# Minibinder variants against chalcone synthase

The target was chalcone synthase.

Target sequence: MVSMEEIRKAQRAQGPATIMAIGTATPPTCVLQSTYPDFYFRVTKSEHMKELKEKFRRMCDKSTIKTRYMYLTEEILKDKPNLCAHMAPSLDERQDIAIVEVPKLGAEAATHAIKEWGQPKSKITHLVVSSINGVDMPGADYHITKLLGLSPSVKRVMMYLQEAGGTALRLAKDLAENNKGARVLVVCSEIATGTFRGPGEMHPDSLIAQALFGDGAAAVIVGSDPLFDVEKPLFEIISSSQTILPNSEGAIEAHLREAGLIVRLRKDVPELIAKHIEESLVEAFKPLGIVDWNSLFWIAHPGGPAFLDQIEEKLSLTPDKLRATRHVLSKYGNLSSACVLFILNEMRHASANITGDDLEWGVLFGFGPGLTIDTVVLHNVSN

Starting binder sequence: SRRERYLDVLRIGLQTFKSVAEVRPKLKDWAEREAKRVEKRLREDDLDPKVINEIENILFDYLL

Predicted starting complex, target first:
């Protein structure tokens, strides 16, 4: 006799969701952070704003970023003056770029992940896509399905969240564990055409995003019960939590308006996160009995260097714990939802000889509008 | 207005330095001194552009 419990158990996977492949992609144009203030103020016709340019140069110098990758080149921007103004009507122009280029870059990252995975793309059962801009119906999830030639029956979710890398992994975990045989393609694709804008003399805070955001896409393959003869498990996703921080209303907001995606950042964001991060870690690692944060490998969404400096101090982390995180920030800037996946990729390639300490357990920590934090516990099962 | 922007820098600065004093023990004494300086400027309506720009740069360091 088959019970409802037996039916439900047969529909679920046996083991934890496992990341089995990672792919990344960037636009081809590499920008030097050291020369970006001159470029930015030139292409936005803002060189007369000398005090603001000096403030922006200071931001770029303090960002710890060396390079970023960007779709928007000087050639593209010269014909788009409304993108270069501070608040001109520009939504249609931004959307025309994003709805084409977000899926395209995402598909490039996904192609690399599928190649590493080594299994037929017809085995992909679910597609989870995240991007902060390019809202469209059908959206990037539909277009990536078509670009990759995935089954038309692939089950799709499209998310428009600023920091969704942790959220995307949580959704992929639930899909993989509740659907026997599922293979979830996760794509985080970020091109900052929604947020690029020229400076405003009365709004120097708007320059922070212009100093930090880069373009990139990352993709992962997530599934339970890996076929060990043909699939290579990398990281098990053990748990995930998400929390709205108290007293954080308005700390990070993004509003889609005629002038594009308008991002607002409260100046106390790093302090808010640093104040609450240890509570989240204690709760996440209590079942494992881990209390030494230096016994973990670390993926932390940087936002920028200030957050990293503050959590390092708050948690007494040794400098090596955030090395992969800081390297990704240095090379790519803030990649929004893709950032934590770039860091995961960096860490797995550099893991040999990083510390010599226990790299079995790790944390992936993200944050975004809300203010929301995501805490993901990872188990390293790679070589 | 410029005046309102400058007042916002001071108000946000006061909040930020108080928060830094709470969460960064190594900076506590410095942050408390800066909070007192900002509070005095707010009380006296002292909006010297050089000082406002200095405070604003410090705030961006903590946000970046």
């Amino acid at each position: 006799m088959v019970s409802m419990e037996e039916i439900r158990k047969a529909q679920r996977a046996q083991g934890p969701a496992t990341i089995m492949a990672i792919g990344t992609a960037t636009p081809p144009t590499c920008v030097l952070q050291s020369t970006y203030p001159d470029f930015y103020f030139r292409v936005t016709k803002s060189e007369h704003m000398k005090e603001l340019k000096e403030k922006f140069r200071r931001m770029c110098d303090k960002s710890t970023i060396k390079t970023r990758y960007m779709y928007l080149t000087e050639e593209i921007l010269k014909d788009k003056p409304n993108l270069c103004a501070h608040m001109a009507p520009s939504l249609d122009e931004r959307q025309d770029i994003a709805i084409v280029e977000v899926p395209k870059l995402g598909a490039e990252a996904a192609t690399h992940a599928i190649k590493e995975w080594g299994q037929p793309k017809s085995k992909i059962t679910h597609l989870v896509v995240s991007s902060i801009n390019g809202v469209d119906m059908p959206g990037a999830d539909y277009h990536i399905t078509k670009l990759l030639g995935l089954s038309p029956s692939v089950k799709r979710v499209m998310m428009y969240l600023q920091e969704a890398g942790g959220t995307a992994l949580r959704l992929a975990k639930d899909l993989a564990e509740n659907n026997k045989g599922a293979r979830v393609l996760v794509v985080c694709s970020e091109i900052a055409t929604g947020t690029f804008r020229g400076p405003g003399e009365m709004h120097p805070d708007s320059l922070i995003a212009q100093a930090l955001f880069g373009d990139g896409a990352a993709a992962v393959i997530v599934g339970s019960d890996p076929l060990f003869d043909v699939e290579k498990p990398l990281f098990e996703i053990i748990s995930s939590s998400q929390t709205i921080l108290p007293n954080s209303e308005g700390a990070i907001e993004a509003h889609l308006r005629e002038a594009g995606l308008i991002v607002r950042l409260r100046k106390d964001v790093p302090e808010l996160i640093a104040k609450h991060i240890e509570e989240s870690l204690v709760e996440a690692f209590k079942p494992l009995g881990i209390v030494d944060w230096n016994s973990l490998f670390w993926i932390a969404h940087p936002g920028g260097p200030a957050f990293l400096d503050q959590i390092e101090e708050k948690l007494s982390l040794t400098p090596d714990k955030l090395r992969a995180t800081r390297h990704v920030l240095s090379k790519y800037g803030n990649l929004s939802s893709a950032c934590v996946l770039f860091i995961l990729n960096e860490m797995r390639h550099a893991s040999a000889n990083i510390t010599g300490d226990d790299l079995e357990w790790g944390v992936l920590f993200g944050f975004g509008p809300g203010l929301t934090i995501d805490t993901v516990v990872l188990h390293n099962v790679s070589n | 207005s410029r005046r309102e922007r400058y007042l916002d820098v001071l108000r946000i600065g006061l909040q930020t330095f108080k928060s830094v004093a709470e969460v960064r023990p190594k900076l506590k004494d410095w942050a408390e001194r800066e909070a007192k300086r900002v509070e005095k400027r707010l009380r006296e309506d002292d909006l010297d552009p050089k000082v406002i720009n200095e405070i604003e740069n410090i705030l961006f360091d903590y946000l970046l």

Every structure and binding outcome here came from prediction, not measurement.

## The polar rim

Round 1 tested Arg24Asn on the starting design, the initial running best. Binder Arg24, in a loop, lay against target Gln310 and formed a salt bridge with target Glu313. With Arg24Asn present, the binder's hold was predicted to stay about the same. Asn24 only grazed Glu313, but binder Lys26 now met that residue and binder Tyr62 hydrogen-bonded to Gln310, which may have offset the lost bridge. The mutation was not kept.

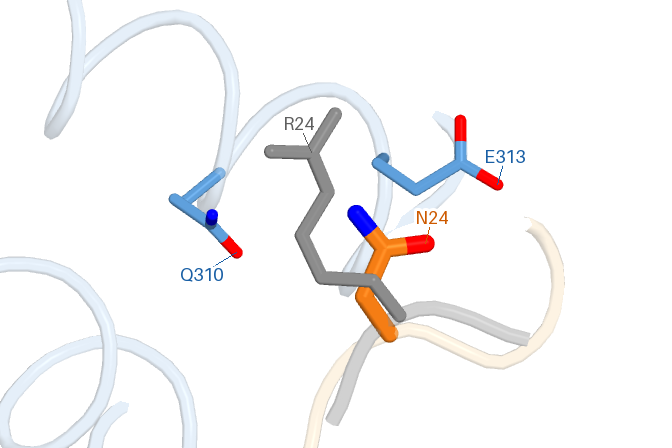
Arg24Asn, with the old side chain in gray, the new one in orange, and target Gln310 and Glu313 in blue. These views use one predicted model apiece and draw its polar contacts as dashes; the text goes by what most predictions agree on, which may be fewer bonds.

Round 2 tested Asp61Tyr in binder helix 3, where the aspartate formed salt bridges with target Arg58 and Lys62. Following Asp61Tyr, predicted binding was reduced. The variant could not be placed reliably on the target. A bulky, neutral ring was probably a poor substitute for a carboxylate beside two positive charges. Asp61 stayed.

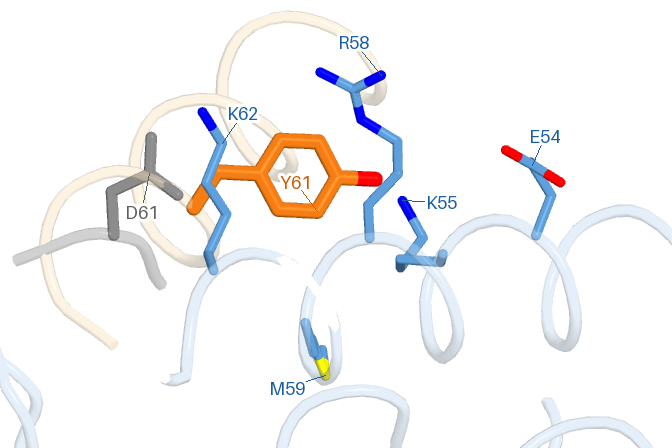
Asp61Tyr with target Lys55, Arg58, Met59 and Lys62.

Round 3 made Asn57Glu, one turn earlier in the same helix. Asn57 hydrogen-bonded to target Lys55 and rested against target Arg58, with a backbone hydrogen bond there too. For binding, Asn57Glu was predicted to be strongly detrimental. No dependable pose emerged to explain why. Although the neighbors were positive, the site may have needed the shorter, neutral amide, which can both donate and accept hydrogen bonds. Asn57 was retained.

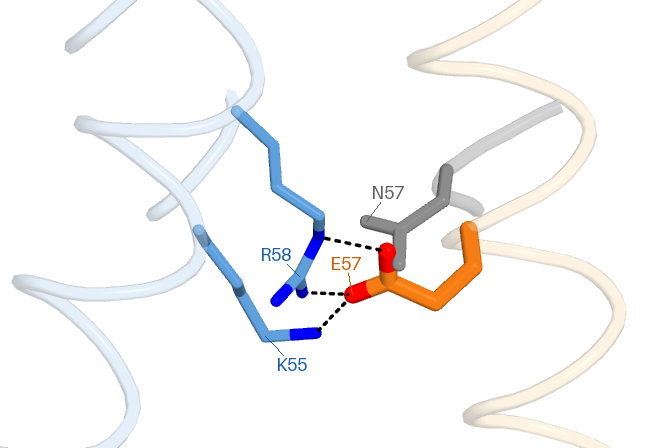
Asn57Glu beside target Lys55 and Arg58.

Round 4 tried Lys26Ala in binder helix 2, where the lysine only brushed target Glu313. With alanine in place, the modelled grip was essentially unchanged. Ala26 was just as peripheral, suggesting that the lysine's charge contributed little in this design. The starting design remained the running best.

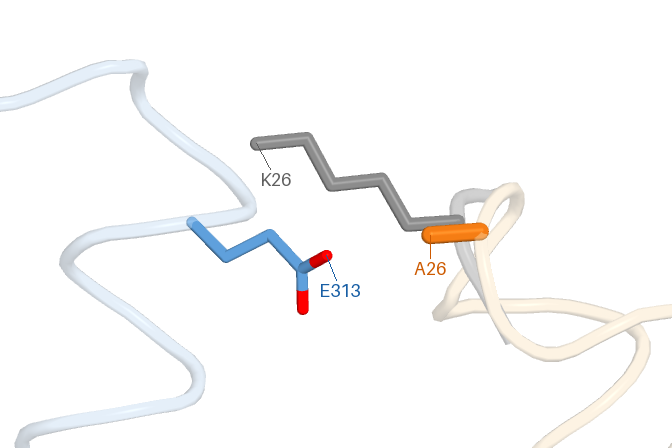
Lys26Ala near target Glu313.

## Around the target's Lys267 loop

Round 5 introduced Ile12Glu in binder helix 1, where the isoleucine leaned on target Lys267. Following this mutation, predicted binding was enhanced. Glu12 formed a salt bridge with Lys267, and binder Ser19 gained a hydrogen bond to target Asp268, although binder Asn57 lost its backbone bond to target Arg58. The likely benefit was pairing the lysine's charge, which a hydrocarbon side chain could not do. Ile12Glu entered the running best.

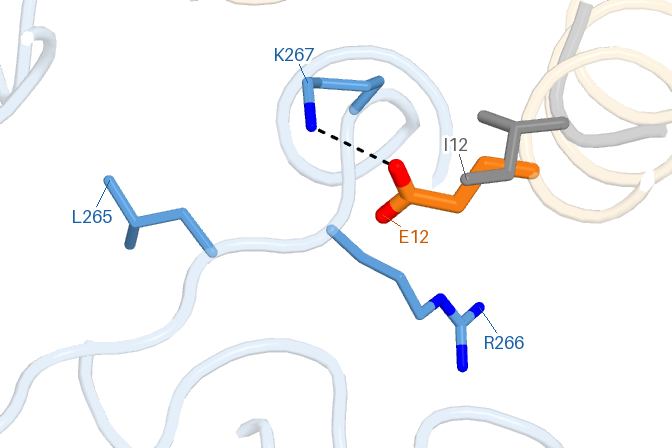
Ile12Glu with target Leu265, Arg266 and Lys267.

Round 6 tested Leu63Tyr near the end of binder helix 3. Leu63 sat against target Ile208, Leu265 and Lys267. For binding, Leu63Tyr was computed to be beneficial. Tyr63 kept those partners and also reached target Pro270, while binder Arg5 gained a hydrogen bond to the backbone of target Met202. The larger ring probably covered this mostly nonpolar patch more fully, outweighing losses that included the salt bridge from binder Glu56 to target Lys55. The mutation was carried forward.

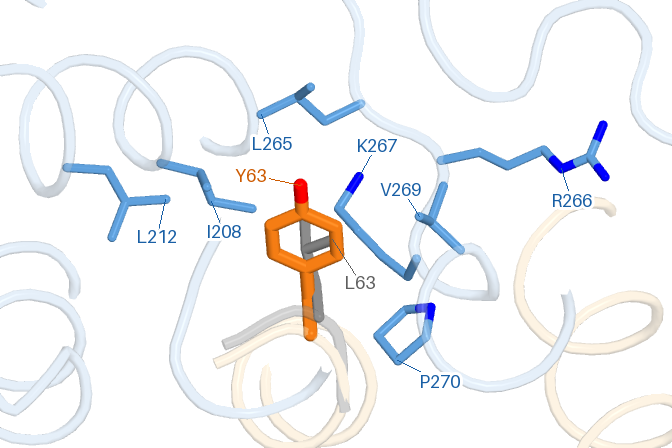
Leu63Tyr among target Ile208, Leu265, Lys267 and Pro270.

Round 7 made Tyr62Leu at the adjacent binder position, where the tyrosine skimmed target Pro270, Glu271 and Ala306. Provided Tyr62Leu was present, the binder's hold was expected to tighten. Leu62 made only faint contact with Pro270 and Ala306, so the contacts did not explain the gain. Leucine's greater preference for helices may have helped. Tyr62Leu joined the running best.

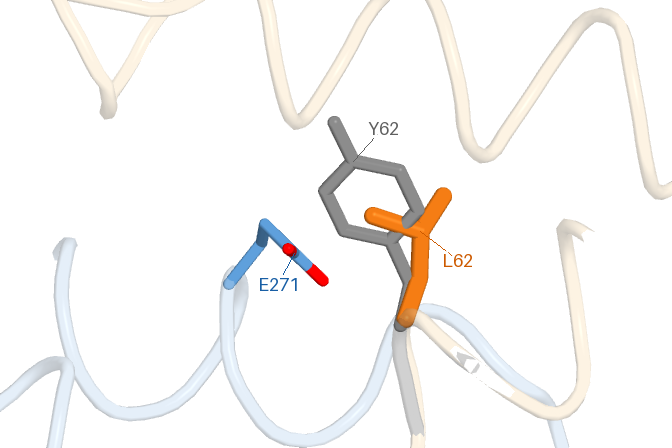
Tyr62Leu near target Glu271.

Round 8 tried Leu59Gln in binder helix 3, where the leucine lay along target Lys267. Following Leu59Gln, modelled binding was largely unaltered. Gln59 preserved the contact, and binder Thr16 also met Lys267. Either side chain could apparently rest against the lysine, regardless of polarity. Leu59 stayed.

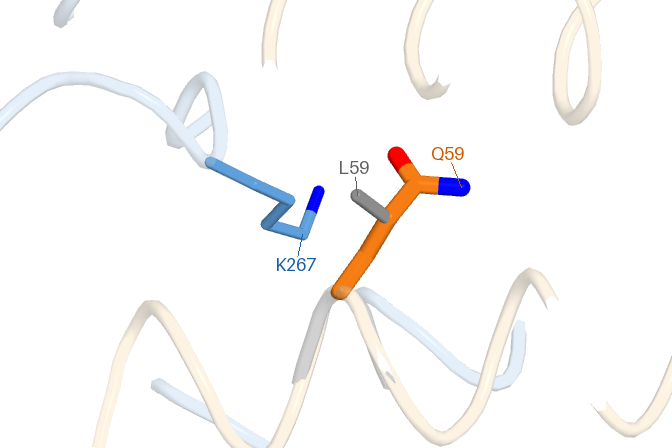
Leu59Gln beside target Lys267.

Round 9 tested Gln15Ser in binder helix 1, where the glutamine rested on target Arg266. For binding, Gln15Ser was predicted to be roughly neutral. The shorter serine lost Arg266 and scarcely reached target Asp268, suggesting that the original contact was dispensable. The mutation was not adopted.

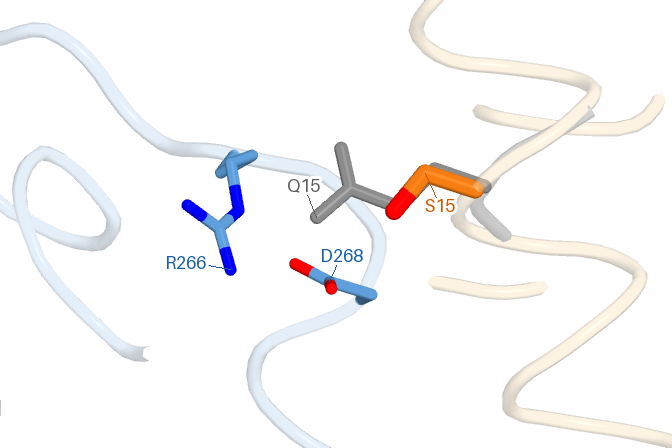
Gln15Ser with target Arg266 and Asp268.

## The Met59–Ile208 patch and the Glu271 helix of the target

Round 10 introduced Phe60Lys in binder helix 3. The phenyl ring nestled among target Met59, Pro204, Asp205, Ile208 and Lys267. With Phe60Lys present, the binder's hold was predicted to loosen sharply. No reliable bound arrangement was found. Lysine probably gave up the ring's broad packing while putting a charge into a largely nonpolar site. Phe60 was retained.

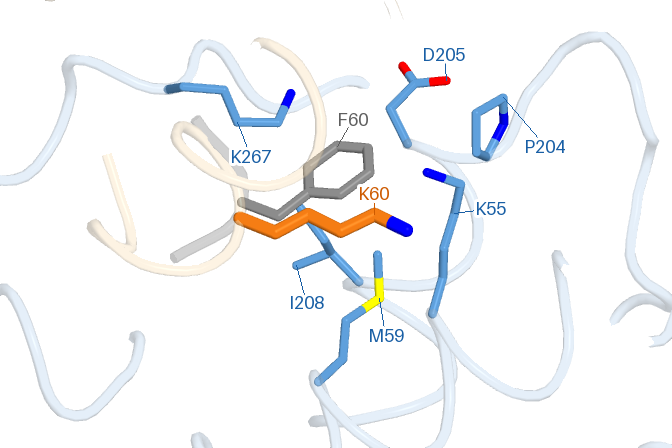
Phe60Lys, laid onto the earlier design's pose, with target Met59, Pro204, Asp205, Ile208 and Lys267.

Round 11 made Val23Lys at the end of binder helix 1, where the valine contacted target Glu271 and Lys275. Following Val23Lys, computed binding was greatly reduced. Lys23 still touched Glu271 but came close to the positive Lys275, making repulsion a likely cause. Contacts also shifted elsewhere: helix 3 gained some, while binder Arg5, Gln15 and Thr16 lost interactions along helix 1. Val23 stayed.

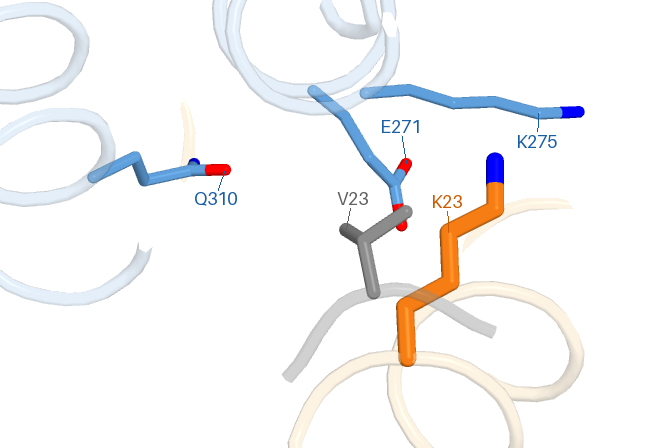
Val23Lys with target Glu271, Lys275 and Gln310.

Round 12 tried Phe60Met, replacing the binder ring that spanned target Met59, Pro204 and Ile208. For binding, Phe60Met was modelled as highly detrimental. This variant also lacked a trustworthy pose. Together with the lysine result, this suggested that the site needed the flat, rigid bulk of the ring, which a flexible chain could not supply even when nonpolar. The running best kept Phe60.

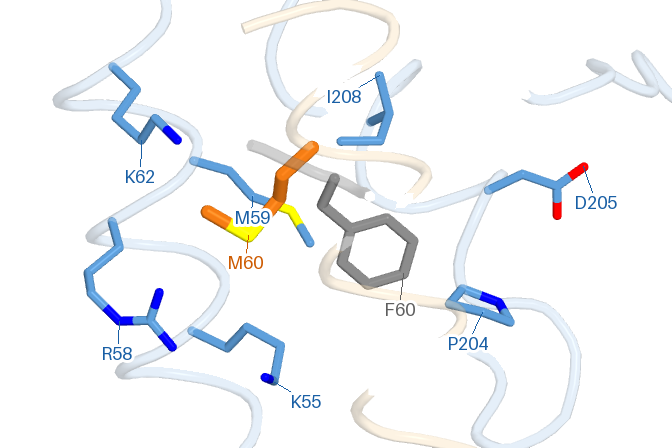
Phe60Met among target Met59, Pro204, Asp205 and Ile208.

## Along target Lys267 to Glu271

Round 13 tested Leu62Ile, at the binder position that lightly brushed target Pro270 and Ala306. With isoleucine present, the predicted grip held about steady. Ile62 grazed the same residues, plus target Lys267 and Glu271. This marginal position seemed to accept either aliphatic shape. Because isoleucine favors helices less than leucine does, helix preference alone was unlikely to explain round 7. Leu62 remained.

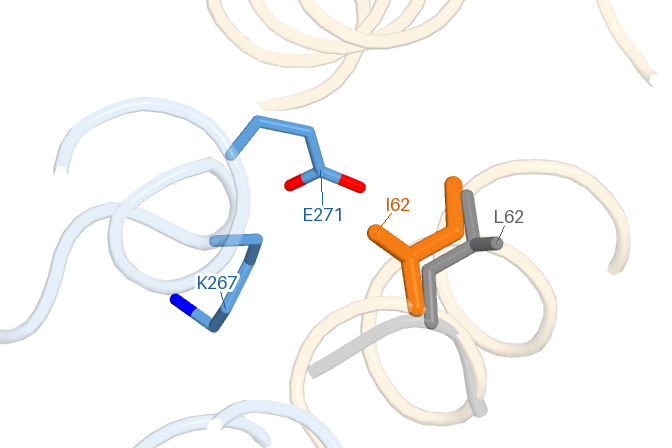
Leu62Ile near target Lys267 and Glu271.

Round 14 made Glu12Trp. In the running best, binder Glu12 lay against target Arg266 and Lys267, forming a salt bridge with the lysine and a hydrogen bond to its backbone. Following Glu12Trp, predicted binding fell steeply. Trp12 still touched Lys267 but made neither polar interaction, and binder Arg2 and Arg5 lost contacts around target Met202 and Pro204. As with isoleucine, packing apparently could not stand in for a complementary charge. Glu12 was kept.

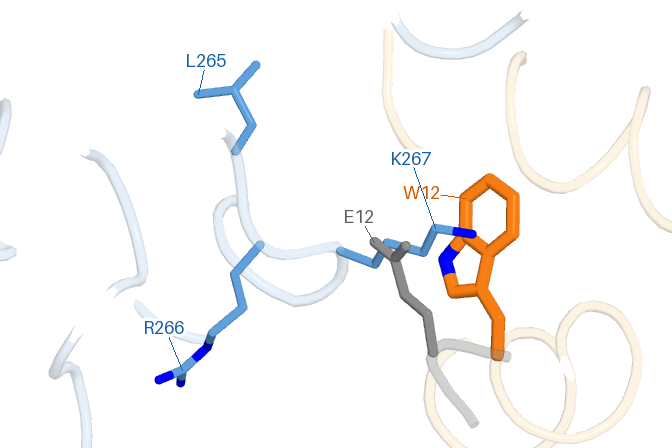
Glu12Trp with target Leu265, Arg266 and Lys267.

Round 15 introduced Val20Asn in binder helix 1, where the valine rested against target Glu271. For binding, Val20Asn was predicted to be severely detrimental. Asn20 kept that contact and added a hydrogen bond to Glu271, while binder Gln15 traded target Arg266 for Asp268, so the contacts offered no clear explanation. Asparagine's weak helix preference, or the cost of stripping water from its amide, may have outweighed the new bond. Val20 stayed.

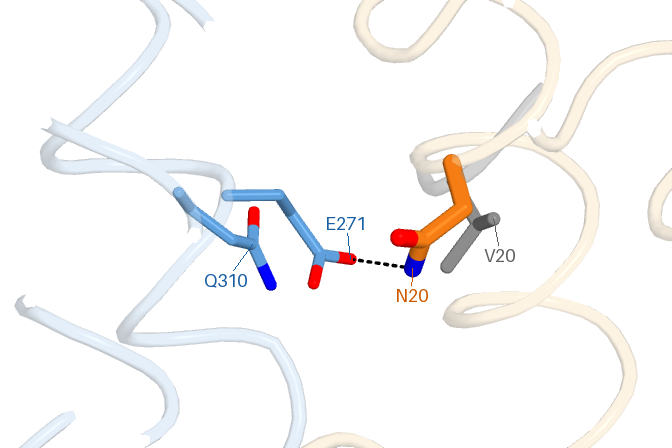
Val20Asn beside target Glu271 and Gln310.

## The whole interface

The best design overall was Ile12Glu + Tyr62Leu + Leu63Tyr. It was predicted to bind far better than the start, and its interface was modelled with confidence.

Final binder sequence: SRRERYLDVLREGLQTFKSVAEVRPKLKDWAEREAKRVEKRLREDDLDPKVINEIENILFDLYL

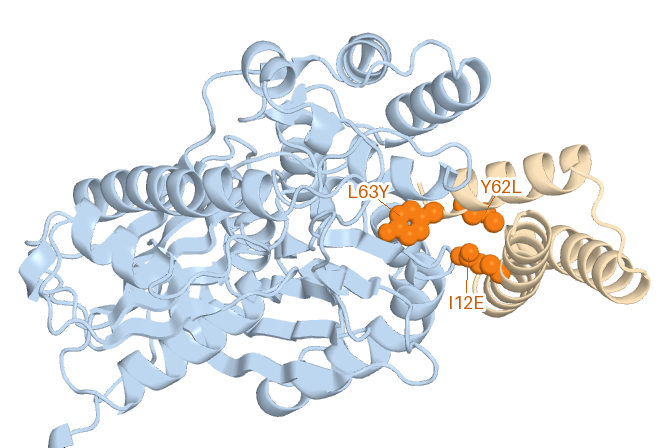
The final complex, with the target in pale blue, the binder in pale orange, and the side chains of Ile12Glu + Tyr62Leu + Leu63Tyr as orange spheres.

The predictions favored a binder with two aromatic side chains on helix 3: Phe60 against target Met59, Pro204 and Ile208, and Tyr63 reaching across target Leu265 and Pro270. Around them, they favored acidic residues facing positive charges, with binder Glu12 at target Lys267 and binder Asp61 at target Arg58 and Lys62. They also preferred a neutral amide at binder position 57, valines at 20 and 23 against the target's Glu271 helix, and leucine or isoleucine at 62. Binder positions 15, 24, 26 and 59 each tolerated the one substitution tried.

The predictions argued against flexible chains in place of binder Phe60, bulky neutral rings in place of the acids at 12 and 61, and a positive charge beside target Lys275. They also disfavored glutamate at binder position 57 and asparagine at 20, even though the target offered each a plausible polar partner.